# Editing a nanobody against G patch domain-containing protein 11-like

The starting design is a 114-residue nanobody modelled against G patch domain-containing protein 11-like from Rhagoletis pomonella, with CDR2 lying across a target helix and the loop beside it. All structures and outcomes here are predictions, and real binding may differ.

Target (possibly a single domain): ADERFAIGALKRCQLTCETIDVENGIKEPELSWFWPERESNLSEEANEAPEDIAIADDISDEEEFTPIEKLEMLTSYLRTSYKFCFWCGVHYKDQEDMSTNCPGEARDDH

Starting nanobody: QVQLQESGGGLVQAGGSLRLSCAASGSTVGDYPLGWYRQAPGKQREFVAISLIVLDFYAGSVKGRFTISRDNAKNTVYLQMNSLEPEDTAVYYCNVIEGRTWYWGQGTQVTVSA

Modelled complex:
Amino acid sequence: ADERFAIGALKRCQLTCETIDVENGIKEPELSWFWPERESNLSEEANEAPEDIAIADDISDEEEFTPIEKLEMLTSYLRTSYKFCFWCGVHYKDQEDMSTNCPGEARDDH
Amino acid sequence: QVQLQESGGGLVQAGGSLRLSCAASGSTVGDYPLGWYRQAPGKQREFVAISLIVLDFYAGSVKGRFTISRDNAKNTVYLQMNSLEPEDTAVYYCNVIEGRTWYWGQGTQVTVSA
Repeated sequence: ADERFAIGALKRCQLTCETIDVENGIKEPELSWFWPERESNLSEEANEAPEDIAIADDISDEEEFTPIEKLEMLTSYLRTSYKFCFWCGVHYKDQEDMSTNCPGEARDDH
Repeated sequence: QVQLQESGGGLVQAGGSLRLSCAASGSTVGDYPLGWYRQAPGKQREFVAISLIVLDFYAGSVKGRFTISRDNAKNTVYLQMNSLEPEDTAVYYCNVIEGRTWYWGQGTQVTVSA
């Protein structure tokens, strides 16, 4: 149940992360799963990198992290990089604003 | 071509400390995500720590005990492991994630005796 919720929340968080990253001039995600998986993204990597090592390593991304770990990492990234709380849906002015007005880092704090 | 070489593993008693090093060539460690992973006998490789450009993130089982760091001048990433437990016994791998490609080292054995 918690894992299934995390999978759904992660998809929404990925969309949010891509939007904010792009608005801030970021051209590619720091980790591939920070942004939503897309057909052109997967197809292009599979087509352009038929090399055994590169393709295998891309696939292992999902095996290296649980959905809960991915969500925690991505929500932490947004807080650190943009003072944005995914759970509140709020861009805070600065760290002090976020520390004062955000209930906490985790979903359960909201 | 990116090459990674881990060192610093060994045998240590529970409660002890080790510092692993991972020297990189063919890539600049300051530009990319870097991580440490481990694999115990008969288990899948699991995440330990990753250093993103803006933050470091740790697996729950090692948080507070392990610290990832980098030395960009030496093109080296480190894992400081404190308060080691027998359950930390594994082969430890460093990696670099350059774009969508994950480059791995050969691993260094860490064994923690009770």

Numbering is sequential along each chain, not by an antibody scheme. In CDR2, Ile50 and Leu52 bridge the target's loop residue Leu31 and helical Met73, while Val54, Leu55 and Phe57 line the helix from Glu72 to Thr80. The binder's Pro33 and Ile97 also meet target Leu31, and its Tyr37, Phe47 and Trp102 cover the target loop running from Asp61 to Phe65.

Each candidate is built from, and compared with, the best design so far, called the incumbent.

## CDR2 and CDR3 along the target's loop and helix

The first candidate is Ile53→Lys + Arg100→Tyr, and computed binding goes up. In CDR2, Lys53 keeps the isoleucine's contact and backbone hydrogen bond with target Glu30. In CDR3, Arg100 only grazed target Ser32 and Asn41, whereas Tyr100 settles against Ser32. A positive charge near a glutamate and a better-seated ring could each help, but their effects can't be separated. This becomes the incumbent.

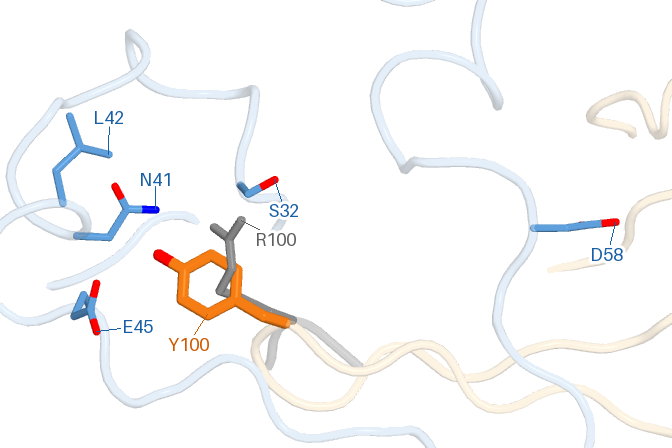
Arg100→Tyr near target Ser32 and Asn41, with the old side chain gray, the new one orange and target residues blue. Dashes in these pictures mark polar contacts in a single prediction; the description keeps to bonds found in a majority of the models.

With Phe57→Trp, computed binding goes down. The larger ring keeps target Glu72 and Met73 and reaches Ser76, but the binder's Leu52 loses Met73. The extra bulk may disturb the neighbouring fit, and Phe57 stays.

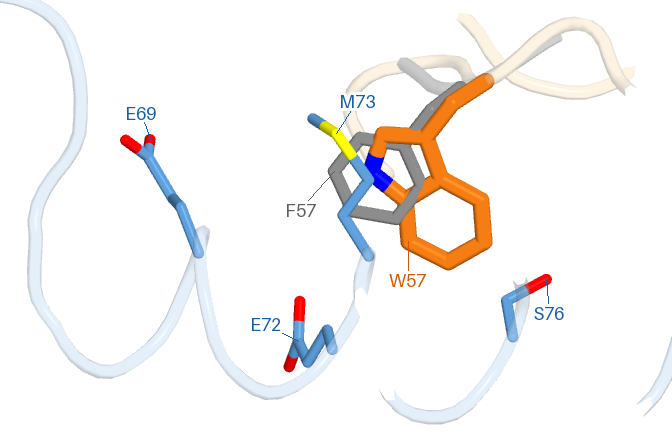
Phe57→Trp beside target Glu72, Met73 and Ser76.

Lys53→Arg raises computed binding and is carried forward. The backbone hydrogen bond to target Glu30 persists, though the close packing there goes. Meanwhile, the binder's Tyr100 gains contact with target Pro29 and Leu31 and hydrogen-bonds to the Pro29 backbone. Since the charge is unchanged, the benefit may come indirectly from this better seating of CDR3.

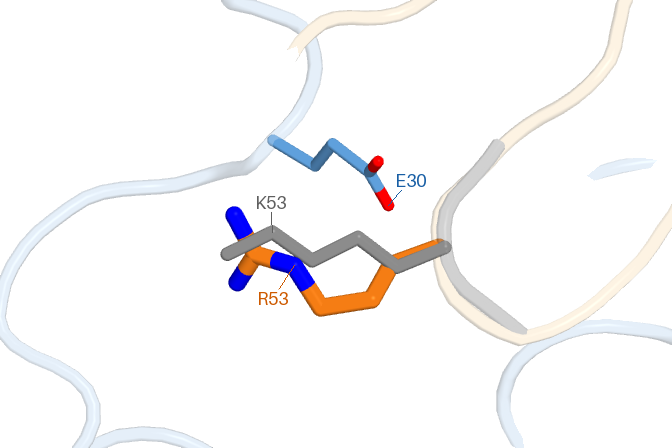
Lys53→Arg next to target Glu30.

Next is Phe57→Pro + Tyr100→Phe, where computed binding falls sharply. Pro57 retains target Met73 but loses Glu72, and the binder's Ile50 comes away from Met73. Phe100, lacking a hydroxyl, gives up the hydrogen bond to target Pro29 and only brushes that loop. Either edit could be responsible, and neither is kept.

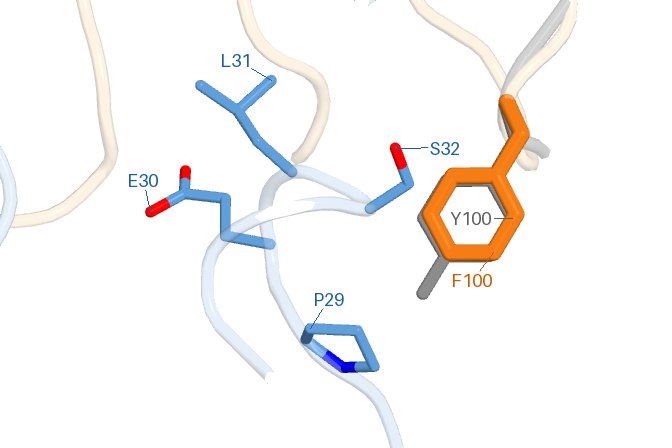
Tyr100→Phe by target Pro29, Leu31 and Ser32, with the old binder overlaid on the new pose.

Phe57→Trp, now tried with Arg53 present, lowers computed binding. The ring still meets target Glu72 and Met73, but the nanobody shifts: its Ile50 leaves Met73, and its Tyr100 loses both the contact and the hydrogen bond with target Pro29. Again, tryptophan seems to be accommodated at other residues' expense.

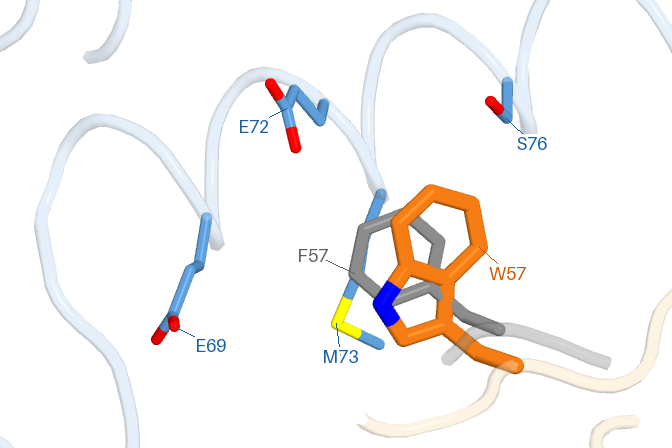
Phe57→Trp with target Glu69, Glu72, Met73 and Ser76.

For Leu52→Phe + Leu55→Met, computed binding drops steeply. In the incumbent, Leu52 nestles among target Glu30, Leu31, Phe34 and Met73, and Leu55 rests on Ser76 and Tyr77. The candidate has no reliable docked arrangement, so new contacts can't be read. Both replacements are hydrophobic, which suggests that shape matters at one or both positions.

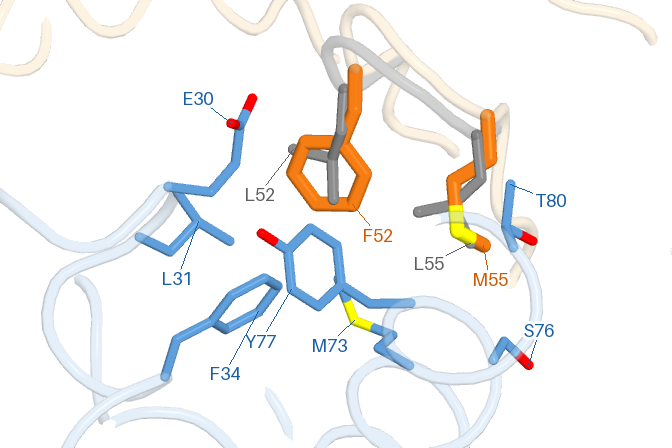
Leu52→Phe + Leu55→Met near target Leu31, Phe34, Met73, Ser76 and Tyr77.

## CDR3 around position 100

Glu98→Ile + Thr101→Val sends computed binding up, giving a new incumbent. Neither position touches the target consistently before or after, so contacts don't explain the result. Removing a negative charge near an acidic target might help, as might stiffening CDR3 with β-branched residues, but both ideas are conjecture.

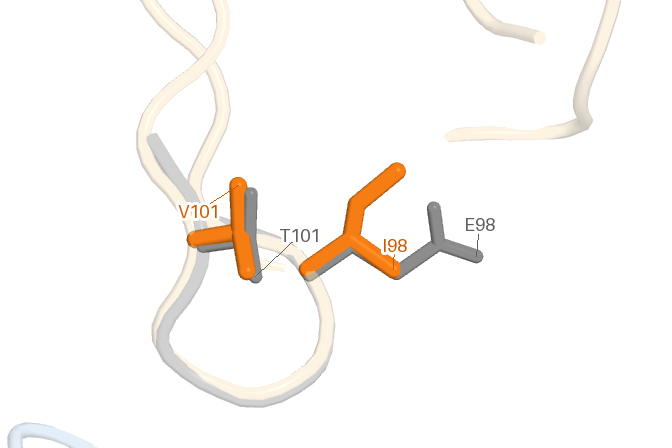
Glu98→Ile + Thr101→Val, with no target residue close enough to be drawn.

Computed binding goes down with Tyr100→Lys. The tyrosine lay against target Pro29, Leu31 and Ser32 and hydrogen-bonded to the Pro29 backbone, while lysine merely skims Glu45. A flexible, charged chain appears to be a poor substitute for the ring, even with acidic residues nearby.

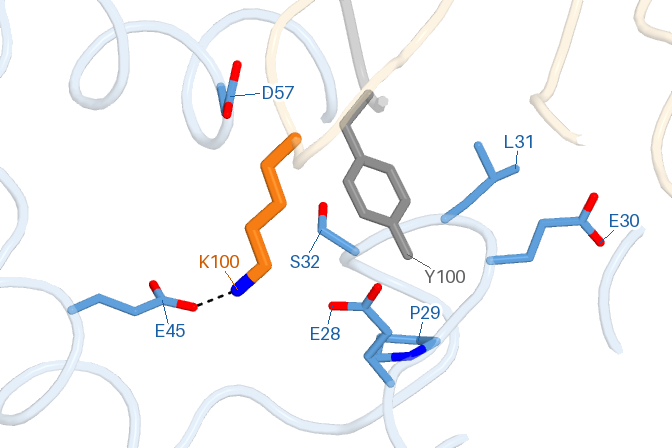
Tyr100→Lys with target Pro29, Leu31, Ser32 and Glu45.

## The surface around target Leu31 and Met73

Leu52→Asn brings a large fall in computed binding. Leucine's contacts with target Glu30, Leu31 and Met73 give way to a complex that can't be placed with confidence. Asparagine is similar in size, so the likely problem is a polar amide between hydrophobic side chains.

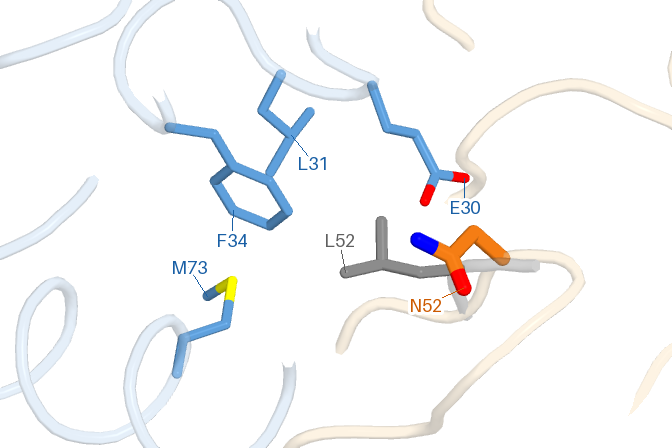
Leu52→Asn laid onto the earlier pose, among target Glu30, Leu31, Phe34 and Met73.

The pair Leu52→Arg + Phe57→Tyr takes computed binding far down. Both original side chains touched target Met73, and the candidate has no dependable binding geometry. Placing a charge at position 52 is a plausible cause, given the asparagine result, but tyrosine's own effect remains unknown.

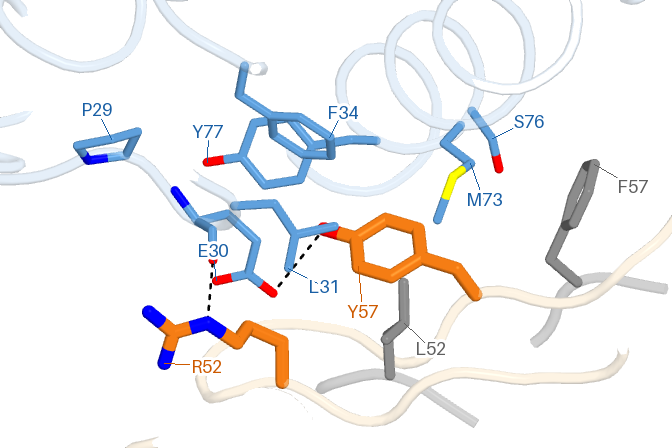
Leu52→Arg + Phe57→Tyr near target Glu30, Leu31, Met73 and Tyr77.

With Phe57→Arg, computed binding declines heavily. Arginine keeps contact with target Glu72 and Met73 and even forms a salt bridge to Glu72. However, the binder's Ile50 and Leu52 both lose Met73, and its framework Arg45 loses a salt bridge to target Glu64. The new charge pair apparently can't make up for the loosened interface around it.

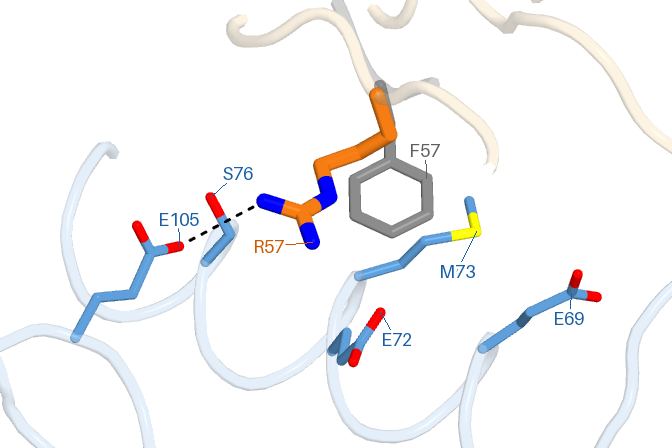
Phe57→Arg beside target Glu69, Glu72 and Met73.

Leu52→Gly cuts computed binding severely. No side chain remains to fill the space between target Glu30, Leu31 and Met73, and no trustworthy pose emerges. An empty pocket and a floppier CDR2 could both contribute.

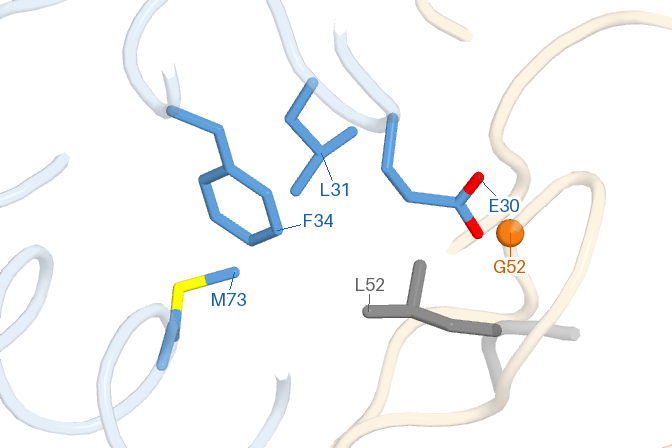
Leu52→Gly by target Glu30, Leu31, Phe34 and Met73.

Combining Phe57→Glu + Tyr100→Phe pushes computed binding a long way down. Glu57 still touches target Met73 but loses Glu72, whose like charge may repel it. This time Phe100 keeps the ring's contacts with target Pro29, Leu31 and Ser32, missing just the hydrogen bond. Because Phe100 is never tried alone, the hydroxyl's value stays uncertain.

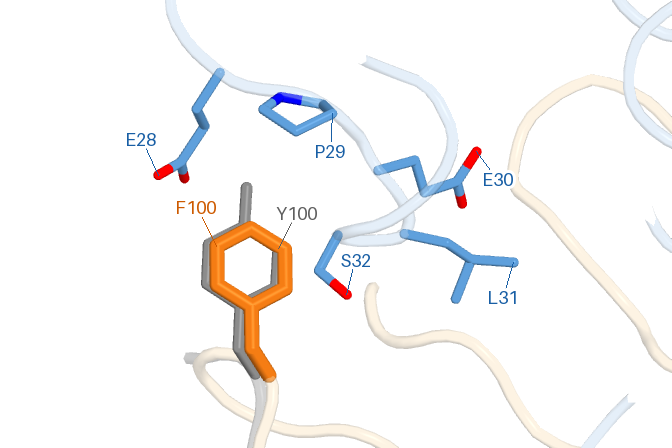
Tyr100→Phe against target Pro29, Leu31 and Ser32.

## CDR3, CDR2 and the target's loops

After Tyr100→Ser, computed binding is lower. Serine has a hydroxyl but makes no lasting target contact, and the binder's Trp104 also loses target Glu64, although its Tyr37 gains it. The hydroxyl presumably needs the ring to carry it to the target's Pro29.

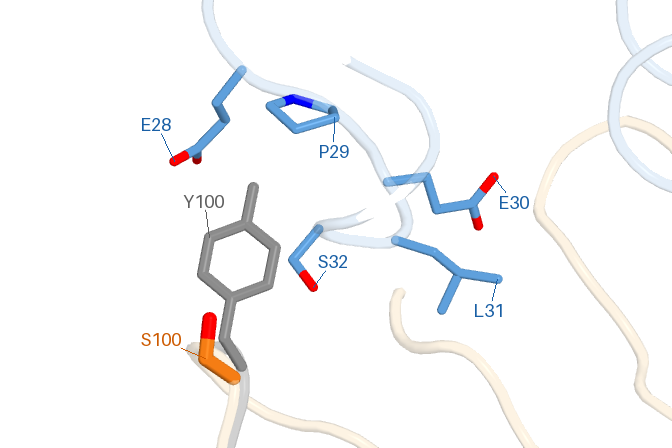
Tyr100→Ser near target Pro29, Leu31 and Ser32.

Trp102→Ala lifts computed binding, and this candidate takes over as incumbent. Tryptophan lay against target Asp61, Glu64 and Phe65. Alanine gives those up and makes a backbone hydrogen bond to Ser60. The binder's Ile97 gains target Leu31 and Asp61, and its Tyr37 gains Glu64, suggesting that the bulky ring had kept the surfaces from closing together.

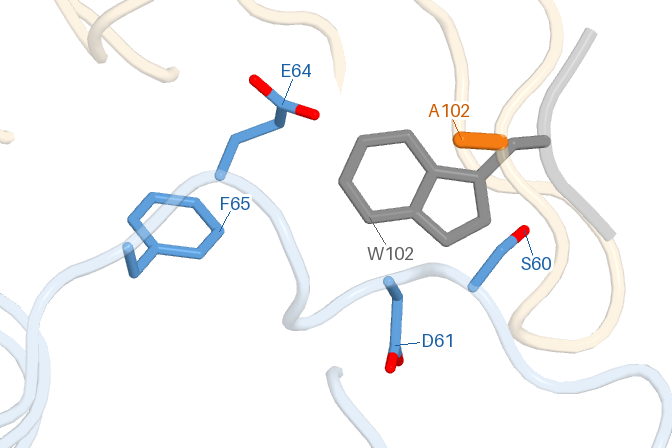
Trp102→Ala beside target Ser60, Asp61, Glu64 and Phe65.

Leu52→His leaves computed binding far lower. Histidine keeps target Glu30 but loses Leu31 and Met73. The binder's Arg53 trades its backbone hydrogen bond to Glu30 for a salt bridge, its Pro33 loses Glu30, and its Val54 loses target Thr80. The polar ring seems unable to bridge loop and helix as leucine does.

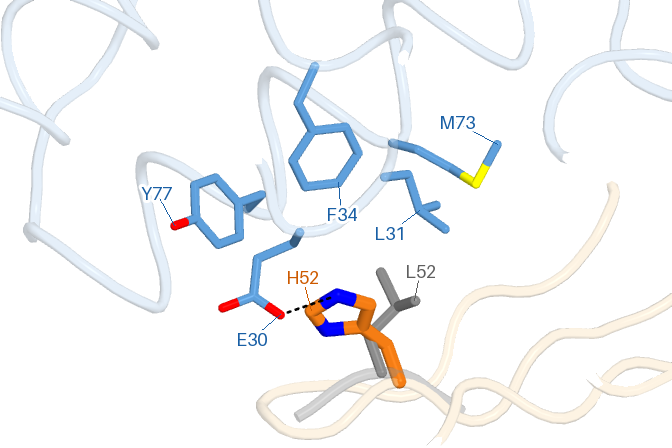
Leu52→His among target Glu30, Leu31, Phe34 and Met73.

## The whole interface

The best design overall is the Trp102→Ala candidate, carrying Ile53→Arg + Glu98→Ile + Arg100→Tyr + Thr101→Val + Trp102→Ala. Its computed binding is far above the start, and its interface is confidently predicted.

Final nanobody: QVQLQESGGGLVQAGGSLRLSCAASGSTVGDYPLGWYRQAPGKQREFVAISLRVLDFYAGSVKGRFTISRDNAKNTVYLQMNSLEPEDTAVYYCNVIIGYVAYWGQGTQVTVSA

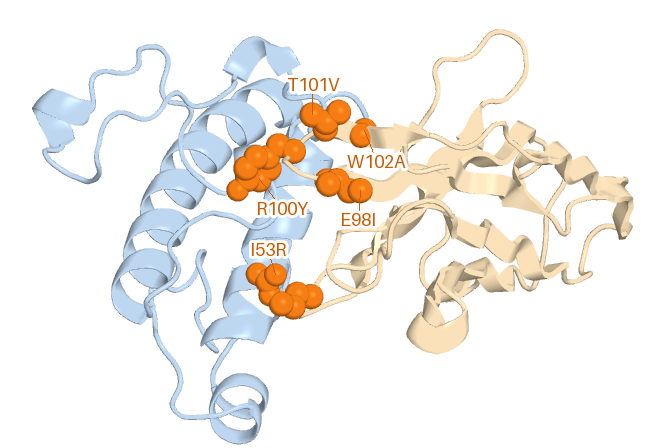
The final complex, with the target pale blue, the binder pale orange and side chains that differ from the start as orange spheres.

The predictions favor a closely fitted hydrophobic CDR2, with Leu52 bridging target Leu31 and Met73 and Phe57 beside Glu72 and Met73. The binder's Ile50, Val54 and Leu55 complete the helix contact, though none is edited alone. Arginine is preferred to lysine at binder position 53, next to target Glu30.

In CDR3, they favor Tyr100, which hydrogen-bonds to target Pro29 and in the final model also pairs its backbone with Ser60. A small residue suits position 102, and Ile98 and Val101 are supported only as a pair. The framework's Tyr37, Arg45, Phe47 and Trp104 together cover target Glu64 and Phe65.

What the predictions discourage is polar residues or glycine at binder position 52, extra bulk or charge at 57, and losing the ring at 100. Acidic as this target is, a new salt bridge does not appear to repay the loss of hydrophobic fit around its Met73.